# Mutating an antibody Fv against a Legionella phage envelope protein

The target was a phage envelope protein from Legionella, or possibly one domain of it. Its binding site combined helical surface with neighboring loops.

Target sequence: MKPSTEAIAFIKQSLDGCFNNTIIFPEHVKKLAEMGVIRYEVDLKANHIDYYFNDKTTHREEIALTQTAVNNNFDKESVQKTISAIQQQMIDYPTFLERIVAAGTQKYVVDIIAQQVIYQGMEEQLIEDFPKTEQKQSIPCE

Starting Fv, heavy and light chains: VH: QVQLQESGAEVMKPGASVKISCKATGYTLNLNHMEWMKQRPGGGLEYIGEIYGRSGKAYYNEKFKGKATFTADTSSNTAYMQLSSLTSEDSAVYYCARKYYRDYYWGQGTTLTVSS VL: DIELTQSPATLSVTPGDSVSLSCRASQSVGNFLHWYQQKSHEPPRLLIKYVNTLMSGIPSRFSGSGSGTDFTLSINSVETEDFGMYFCGQVVSLPKTFGGGTKLEIK

The predicted pose of the binder on its target:
Amino acid sequence: MKPSTEAIAFIKQSLDGCFNNTIIFPEHVKKLAEMGVIRYEVDLKANHIDYYFNDKTTHREEIALTQTAVNNNFDKESVQKTISAIQQQMIDYPTFLERIVAAGTQKYVVDIIAQQVIYQGMEEQLIEDFPKTEQKQSIPCE
Amino acid sequence: QVQLQESGAEVMKPGASVKISCKATGYTLNLNHMEWMKQRPGGGLEYIGEIYGRSGKAYYNEKFKGKATFTADTSSNTAYMQLSSLTSEDSAVYYCARKYYRDYYWGQGTTLTVSS
Amino acid sequence: DIELTQSPATLSVTPGDSVSLSCRASQSVGNFLHWYQQKSHEPPRLLIKYVNTLMSGIPSRFSGSGSGTDFTLSINSVETEDFGMYFCGQVVSLPKTFGGGTKLEIK
């Protein structure tokens, strides 16, 4: 089974919402889960997002990201500070992406089932749980 | 295209207060975030702080707590900074600035002169 | 607060010369270091973000390097339009802070 045209349209709309700051992370994840997405992977080197559905189909969206040079050293502290900044609404999603790339993130995985986000550098990673219920209502996309 | 338009130059007496505005135009989205900077004559830039427009949540550099107060009016897409108890040390050019998508936008600057 | 120290304070050059401007942080800022250009009677503009990423429309004669505490802005073959003030700024921690600036002027 392949993703429906309706699911793809929702993905594009929800992603646009993240980039223009009109949708928040819990709402983005909720829409994706309603369309059957169980995880998505944001590849910051290849500049695309892969969406994985519960029926084992996949969909890819290309993203326009800055040409920030890849940092081969994964700076966990800088990634954590960036996560805190977006959760406190001090930065938007495009800035969040730029900063985690500058801190050495090559890919991050949003696991909707496990409710965690995995930030992956070249040889290291950082695992963060989804924001707590109180924080979910106001946090921009991650 | 985003543009940030600040209010005009001000000449003030010591002890007064002034309110500088920064209006965002060129897009339909509400004001989400605005940064404020100070630049002294012949000197460098100082970060005053920032406000997230929808929530009104603000961060103030300790140097400017009690001096600067940020507000935002999302219906007019305008951010404000009030400077209180003015002294000659407050004479400077004040900028609003924000990052929007991949670009960083600055207002044209507001020159404040506080007579000695 | 993280202090940024720029050197030299003034750099006098002839068009066609190549130059390097220095920025040193009082503690590590990782790669969260930006460079700004400010011409007379204009607001600053972001020139290079995250050490070495040129903003759209910035000529390739500009480049940045460094990490942690030591950063360099390089201009290969300075042109007359490049004269002005250059600031570094860090965005790793609040408050954001800026260097004192380097004035690039014609010799």

On the target, the helices presented Ser78, Glu98, Arg99 and Ala102, while the loops contributed Asn21, Gln89 and Met90. Binder residues are labelled heavy or light and numbered sequentially along each chain, not by an antibody scheme. All structures and changes in binding were computed, and none was confirmed by measurement.

## Trial 1: heavy tyrosine 52 to phenylalanine

Heavy Tyr52, in CDR-H2, hydrogen-bonded to target Asn21 and lay against Gln89. With phenylalanine in place, the binder was predicted to outperform the starting design, and it became the running best.

The ring now rested on target Met90, and light Thr53 gained a hydrogen bond to the backbone of target Ala69. Losing the hydroxyl probably let the ring settle against methionine, a good nonpolar partner.

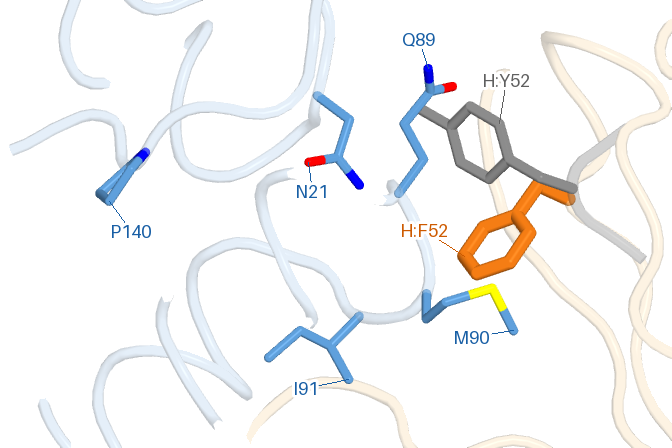
Heavy tyrosine 52 to phenylalanine near target Asn21, Gln89 and Met90, with the old side chain gray, the new one orange and target residues blue. Each close-up shows one of several predicted models, with close polar atoms joined by dashes; the discussion ignores those that don't recur across predictions.

## Trial 2: light threonine 53 to leucine

Light Thr53, in CDR-L2, contacted target Thr68 besides bonding to the Ala69 backbone. Leucine seemed to hurt predicted binding badly and was dropped.

The complex could not be modelled reliably, leaving no new contacts to read. A branched, wholly nonpolar side chain may have been a poor fit beside this polar stretch of loop.

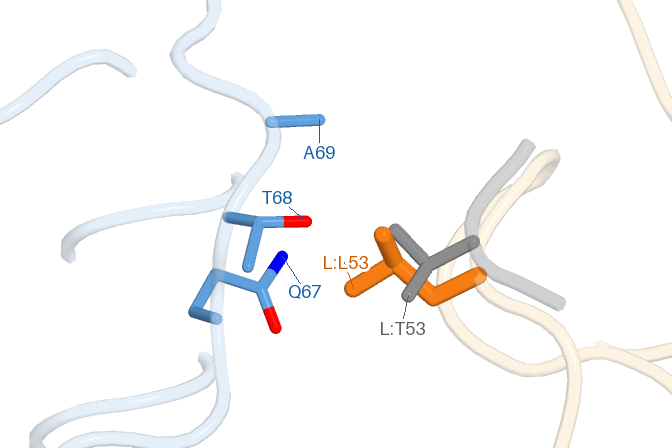
Light threonine 53 to leucine, with target Gln67, Thr68 and Ala69.

## Trial 3: light asparagine 31 to lysine

Light Asn31, in CDR-L1, hydrogen-bonded to the backbone of target Ala102. Lysine left predicted affinity about unchanged, so asparagine stayed.

The lysine only grazed target Asn71 and Ala102. Light Tyr50 also lost contact with target Thr68, and light Thr53 its bond to Ala69, which suggested that these interactions were dispensable.

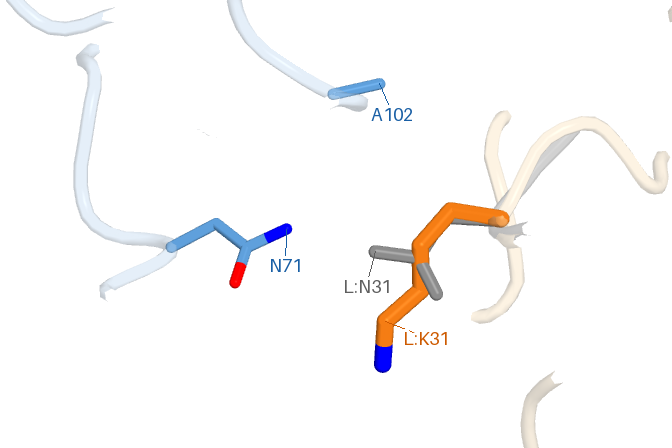
Light asparagine 31 to lysine, with target Asn71 and Ala102.

## Trial 4: light lysine 49 to arginine

Light Lys49, a framework residue, formed a salt bridge with target Glu98. With arginine there, the binder was predicted to fall far short of the running best, and the mutation was discarded.

No trustworthy binding arrangement emerged. Since the positive charge was preserved, shape was the likelier problem: the broad guanidinium group may not have fitted where lysine's compact amine did.

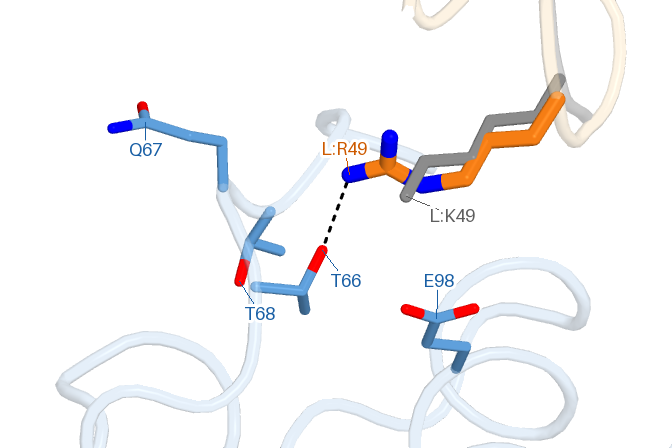
Light lysine 49 to arginine, with target Thr66, Gln67, Thr68 and Glu98.

## Trial 5: light glycine 30 to serine

Light Gly30, in CDR-L1, made glancing contact with target Asp75. Serine appeared to damage predicted binding severely, so glycine remained.

The Fv's placement became uncertain. Glycine permits close approaches and backbone angles that other residues disfavor, and either might have mattered here.

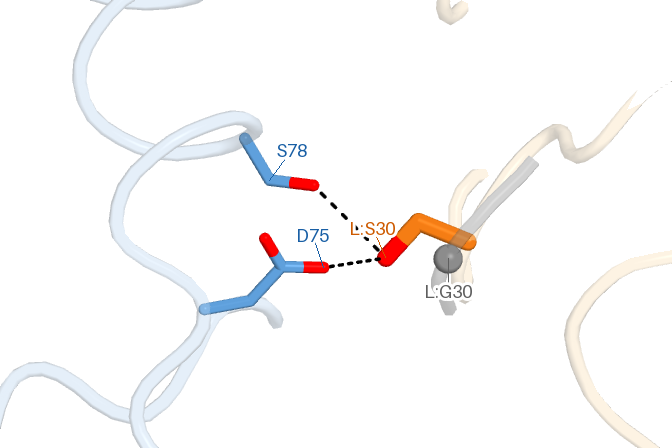
Light glycine 30 to serine, with target Asp75 and Ser78.

## Trial 6: heavy tyrosine 101 to alanine

Heavy Tyr101, in CDR-H3, brushed target Phe19 and Glu98. Alanine lowered predicted affinity and was not kept.

The methyl group just reached target Pro94 and Glu98. Across the interface, light Phe32, Tyr50 and Thr53 lost contacts with target Ala102, Thr68 and Ala69, respectively. Removing so much side chain may have altered how the whole Fv sat.

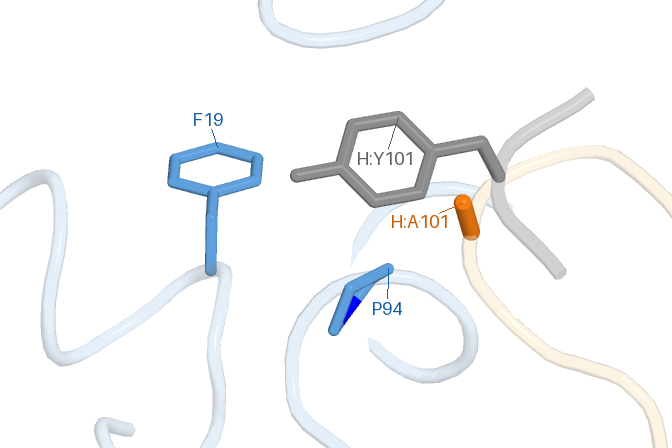
Heavy tyrosine 101 to alanine, with target Phe19 and Pro94.

## Trial 7: heavy tyrosine 101 to leucine

The same heavy tyrosine, loosely touching target Phe19 and Glu98, was next changed to leucine. This binder was predicted to beat the running best and took its place.

Leucine itself only skimmed target Pro94 and Glu98, but heavy Lys99 gained a hydrogen bond to target Thr95, while light Thr53 lost its bond to Ala69. The benefit was probably indirect, with a medium-sized side chain letting CDR-H3 sit more comfortably.

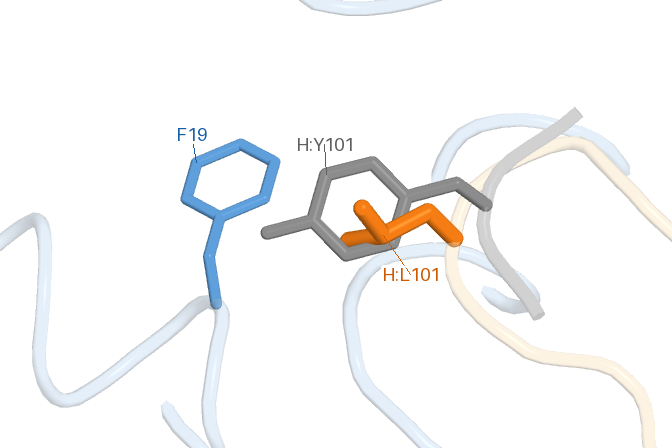
Heavy tyrosine 101 to leucine, with target Phe19.

## Trial 8: heavy arginine 54 to glutamine

Heavy Arg54, in CDR-H2, leaned against target Thr22. Glutamine seemed not to matter for predicted binding, and arginine was retained.

Glutamine found no lasting partner, although heavy Arg102 picked up target Thr66 and light Thr53 regained its bond to Ala69. The arginine's contact was probably peripheral.

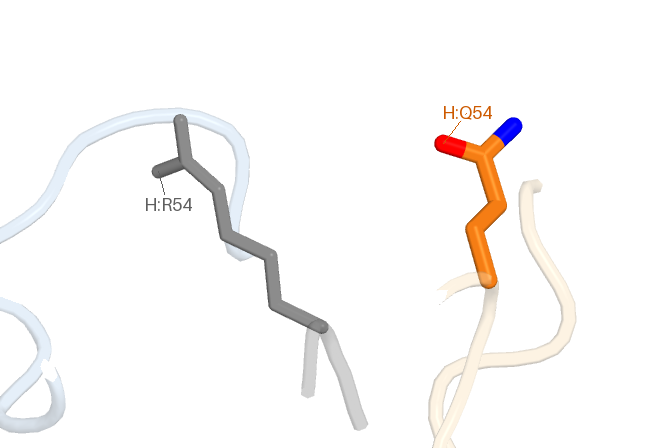
Heavy arginine 54 to glutamine, with the old binder laid onto the new pose and no target residue close enough to draw.

## Trial 9: light valine 92 to leucine

Light Val92, in CDR-L3, only just reached target Lys81. Leucine raised predicted affinity and was carried forward into the running best.

The longer side chain nestled against both Ser78 and Lys81 of the target. Lysine's hydrocarbon stem offers a useful nonpolar surface, and the extra carbon probably closed a gap that valine had left.

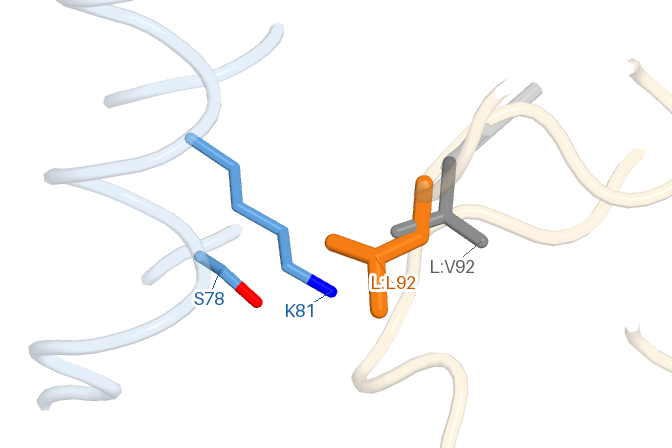
Light valine 92 to leucine, with target Ser78 and Lys81.

## Trial 10: light asparagine 31 to leucine

Light Asn31 still held its hydrogen bond to the target Ala102 backbone. With leucine substituted, the binder was predicted to underperform the running best, which stayed as it was.

Leucine lay against target Asn71. Light Tyr50 gained target Gln67 and the light Leu92 backbone bonded to target Arg99, but light Tyr50 and Val91 lost their packing against Arg99, and light Leu92 left Lys81. Since lysine had given up the same hydrogen bond harmlessly, this rearrangement was the likelier cost.

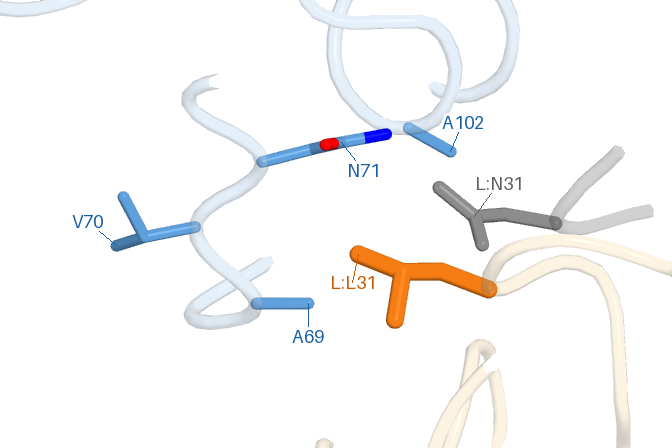
Light asparagine 31 to leucine, with target Ala69, Val70, Asn71 and Ala102.

## Trial 11: light glycine 30 to serine

In the current background, light Gly30 lightly touched both Asp75 and Ser78 of the target. Serine again seemed very harmful to predicted binding and was rejected.

Once more the model found no convincing way to seat the Fv. The same result in two backgrounds strengthened the inference that this position needed glycine's small size or flexibility.

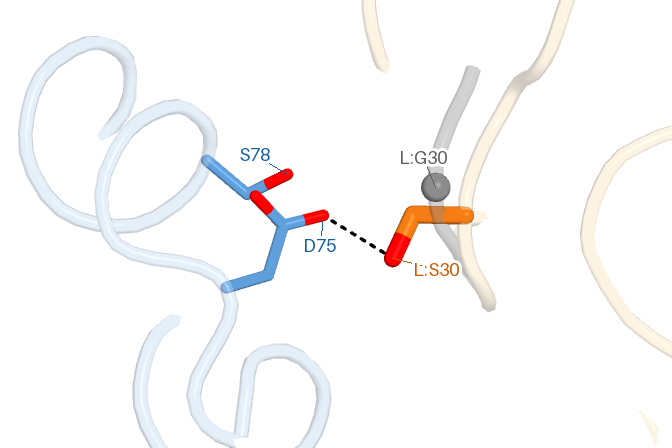
Light glycine 30 to serine in the later background, with target Asp75 and Ser78.

## Trial 12: light threonine 53 to arginine

By now light Thr53 made only marginal contact with target Thr68. Arginine kept predicted affinity roughly level and was not adopted.

It stretched along target Thr66 and Thr68, and heavy Arg54 gained a bond to the target Asn21 backbone. Size alone therefore seemed not to explain the leucine result. A flexible, polar side chain may have suited this spot, though the backgrounds differed.

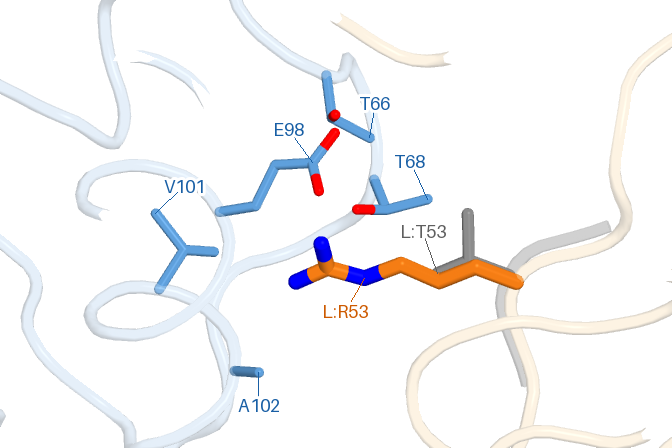
Light threonine 53 to arginine, with target Thr66, Thr68, Glu98, Val101 and Ala102.

## Trial 13: heavy glutamate 50 to methionine

Heavy Glu50, in CDR-H2, sat at the fringe of target Met90. With methionine in place, the binder was predicted to match the running best, so glutamate stayed.

The two methionines packed together and heavy Arg54 bonded to the target Asn21 backbone, but heavy Lys99 lost its bond to target Thr95. These changes may have cancelled out.

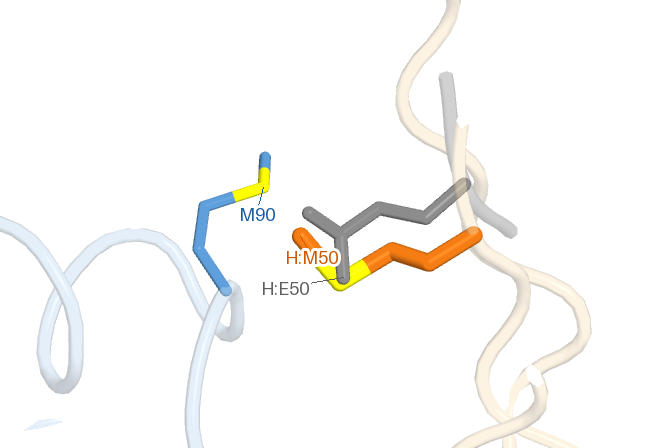
Heavy glutamate 50 to methionine, with target Met90.

## Trial 14: heavy glutamate 50 to alanine

Heavy Glu50, with its slight hold on target Met90, was next cut back to alanine. This appeared to make little difference to predicted binding and was set aside.

Alanine had no consistent contact, while heavy Ser55 bonded to target Gln89 and heavy Arg102 met Thr66. With acidic, nonpolar and small residues all comparable, this position probably contributed little.

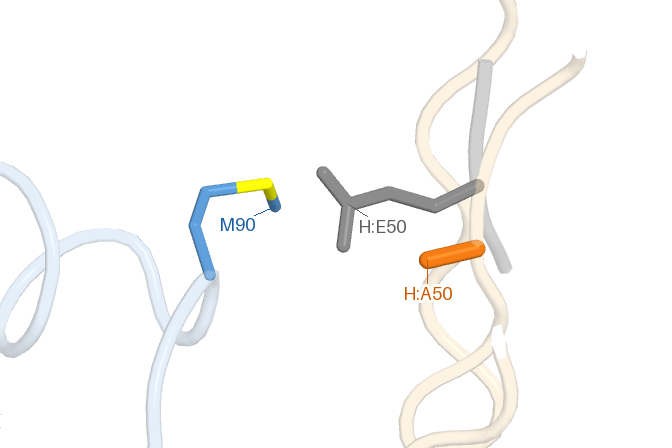
Heavy glutamate 50 to alanine, with target Met90.

## Trial 15: light tyrosine 50 to tryptophan

Light Tyr50, in CDR-L2, lay across target Glu98, Arg99 and Ala102. Tryptophan sharply lowered predicted affinity and was discarded.

The indole kept those partners and added target Gln67, but the Fv shifted. Heavy Lys57 reached target Met90, while light Val91 and Leu92 lost their packing against Arg99 and Lys81, respectively. The larger ring probably levered CDR-L3 out of place.

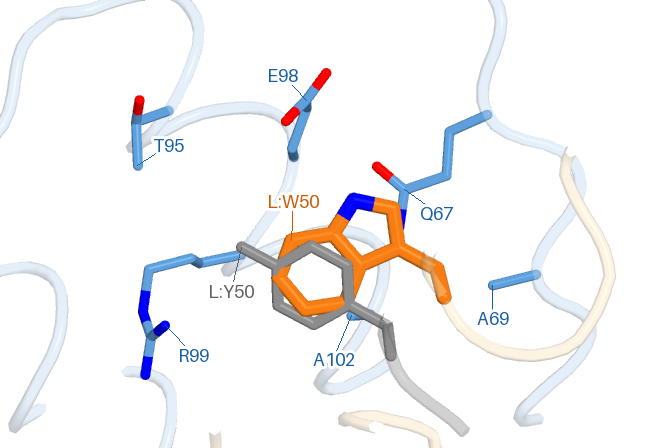
Light tyrosine 50 to tryptophan, with target Gln67, Glu98, Arg99 and Ala102.

## Trial 16: heavy leucine 101 to glutamate

Heavy Leu101 made faint contact with target Pro94 and Glu98. With glutamate there, the binder was predicted to equal the running best, and leucine was kept.

Glutamate engaged nothing consistently, and heavy Lys99 lost its bond to target Thr95. However, heavy Phe52, Lys57 and Arg102 gained target Ile91, Gln89 and Thr66, respectively. Intermediate size may have mattered more than hydrophobicity here, though the contacts did not settle it.

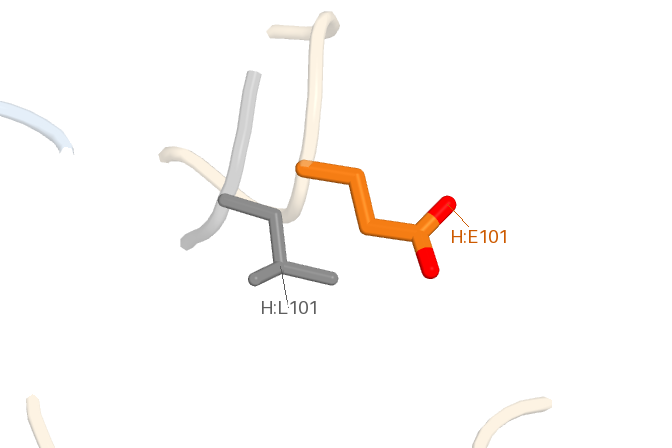
Heavy leucine 101 to glutamate, with no target residue close enough to draw.

## Trial 17: light asparagine 31 to glutamine

Light Asn31, bonded to the target Ala102 backbone, was lengthened to glutamine. The mutation seemed neutral for predicted binding and was not carried forward.

Glutamine rested against Ala102 without the hydrogen bond. Taken with lysine and leucine, this suggested that polarity mattered more than that particular bond.

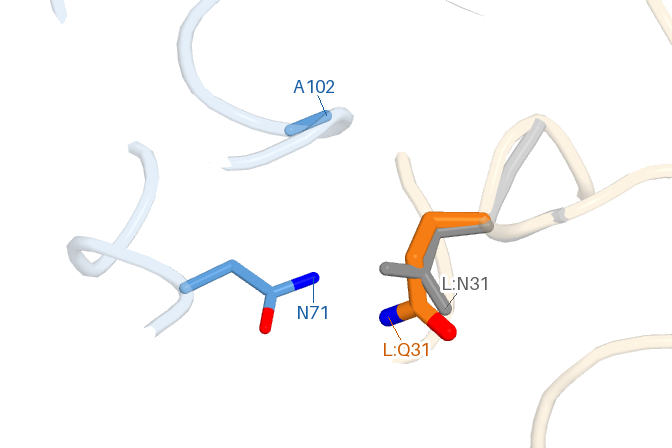
Light asparagine 31 to glutamine, with target Asn71 and Ala102.

## The final design

The overall best came from trial 9 and carried heavy tyrosine 52 to phenylalanine, heavy tyrosine 101 to leucine and light valine 92 to leucine. It was predicted to bind far better than the starting design, with moderate confidence in the modelled interface.

Final sequences: VH: QVQLQESGAEVMKPGASVKISCKATGYTLNLNHMEWMKQRPGGGLEYIGEIFGRSGKAYYNEKFKGKATFTADTSSNTAYMQLSSLTSEDSAVYYCARKYLRDYYWGQGTTLTVSS VL: DIELTQSPATLSVTPGDSVSLSCRASQSVGNFLHWYQQKSHEPPRLLIKYVNTLMSGIPSRFSGSGSGTDFTLSINSVETEDFGMYFCGQVLSLPKTFGGGTKLEIK

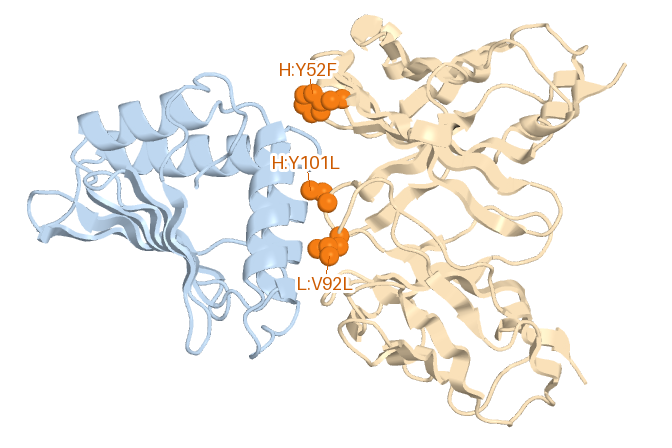
The whole final complex, with the target pale blue, the binder pale orange and side chains that differ from the start as orange spheres.

## What this target wanted from a binder

The modelled interface centered on the target helix bearing Glu98, Arg99 and Ala102. Light Lys49 and heavy Lys99 formed salt bridges with Glu98, while light Phe32, Tyr50 and Val91 packed around Arg99. To one side, light Leu92 and Ser93 engaged target Lys81. To the other, heavy Tyr59 and light Leu94 covered target Met90, and heavy His33 bonded to the Gln89 backbone.

The predictions favored phenylalanine at heavy 52, a medium-sized residue at heavy 101, leucine's reach at light 92 and polar side chains at light 31 and 53. Heavy 50 and 54 tolerated the changes tried. The predictions argued against alanine at heavy 101, leucine at light 31 or 53, and enlarging light Gly30, Lys49 or Tyr50, where even conservative mutations were costly.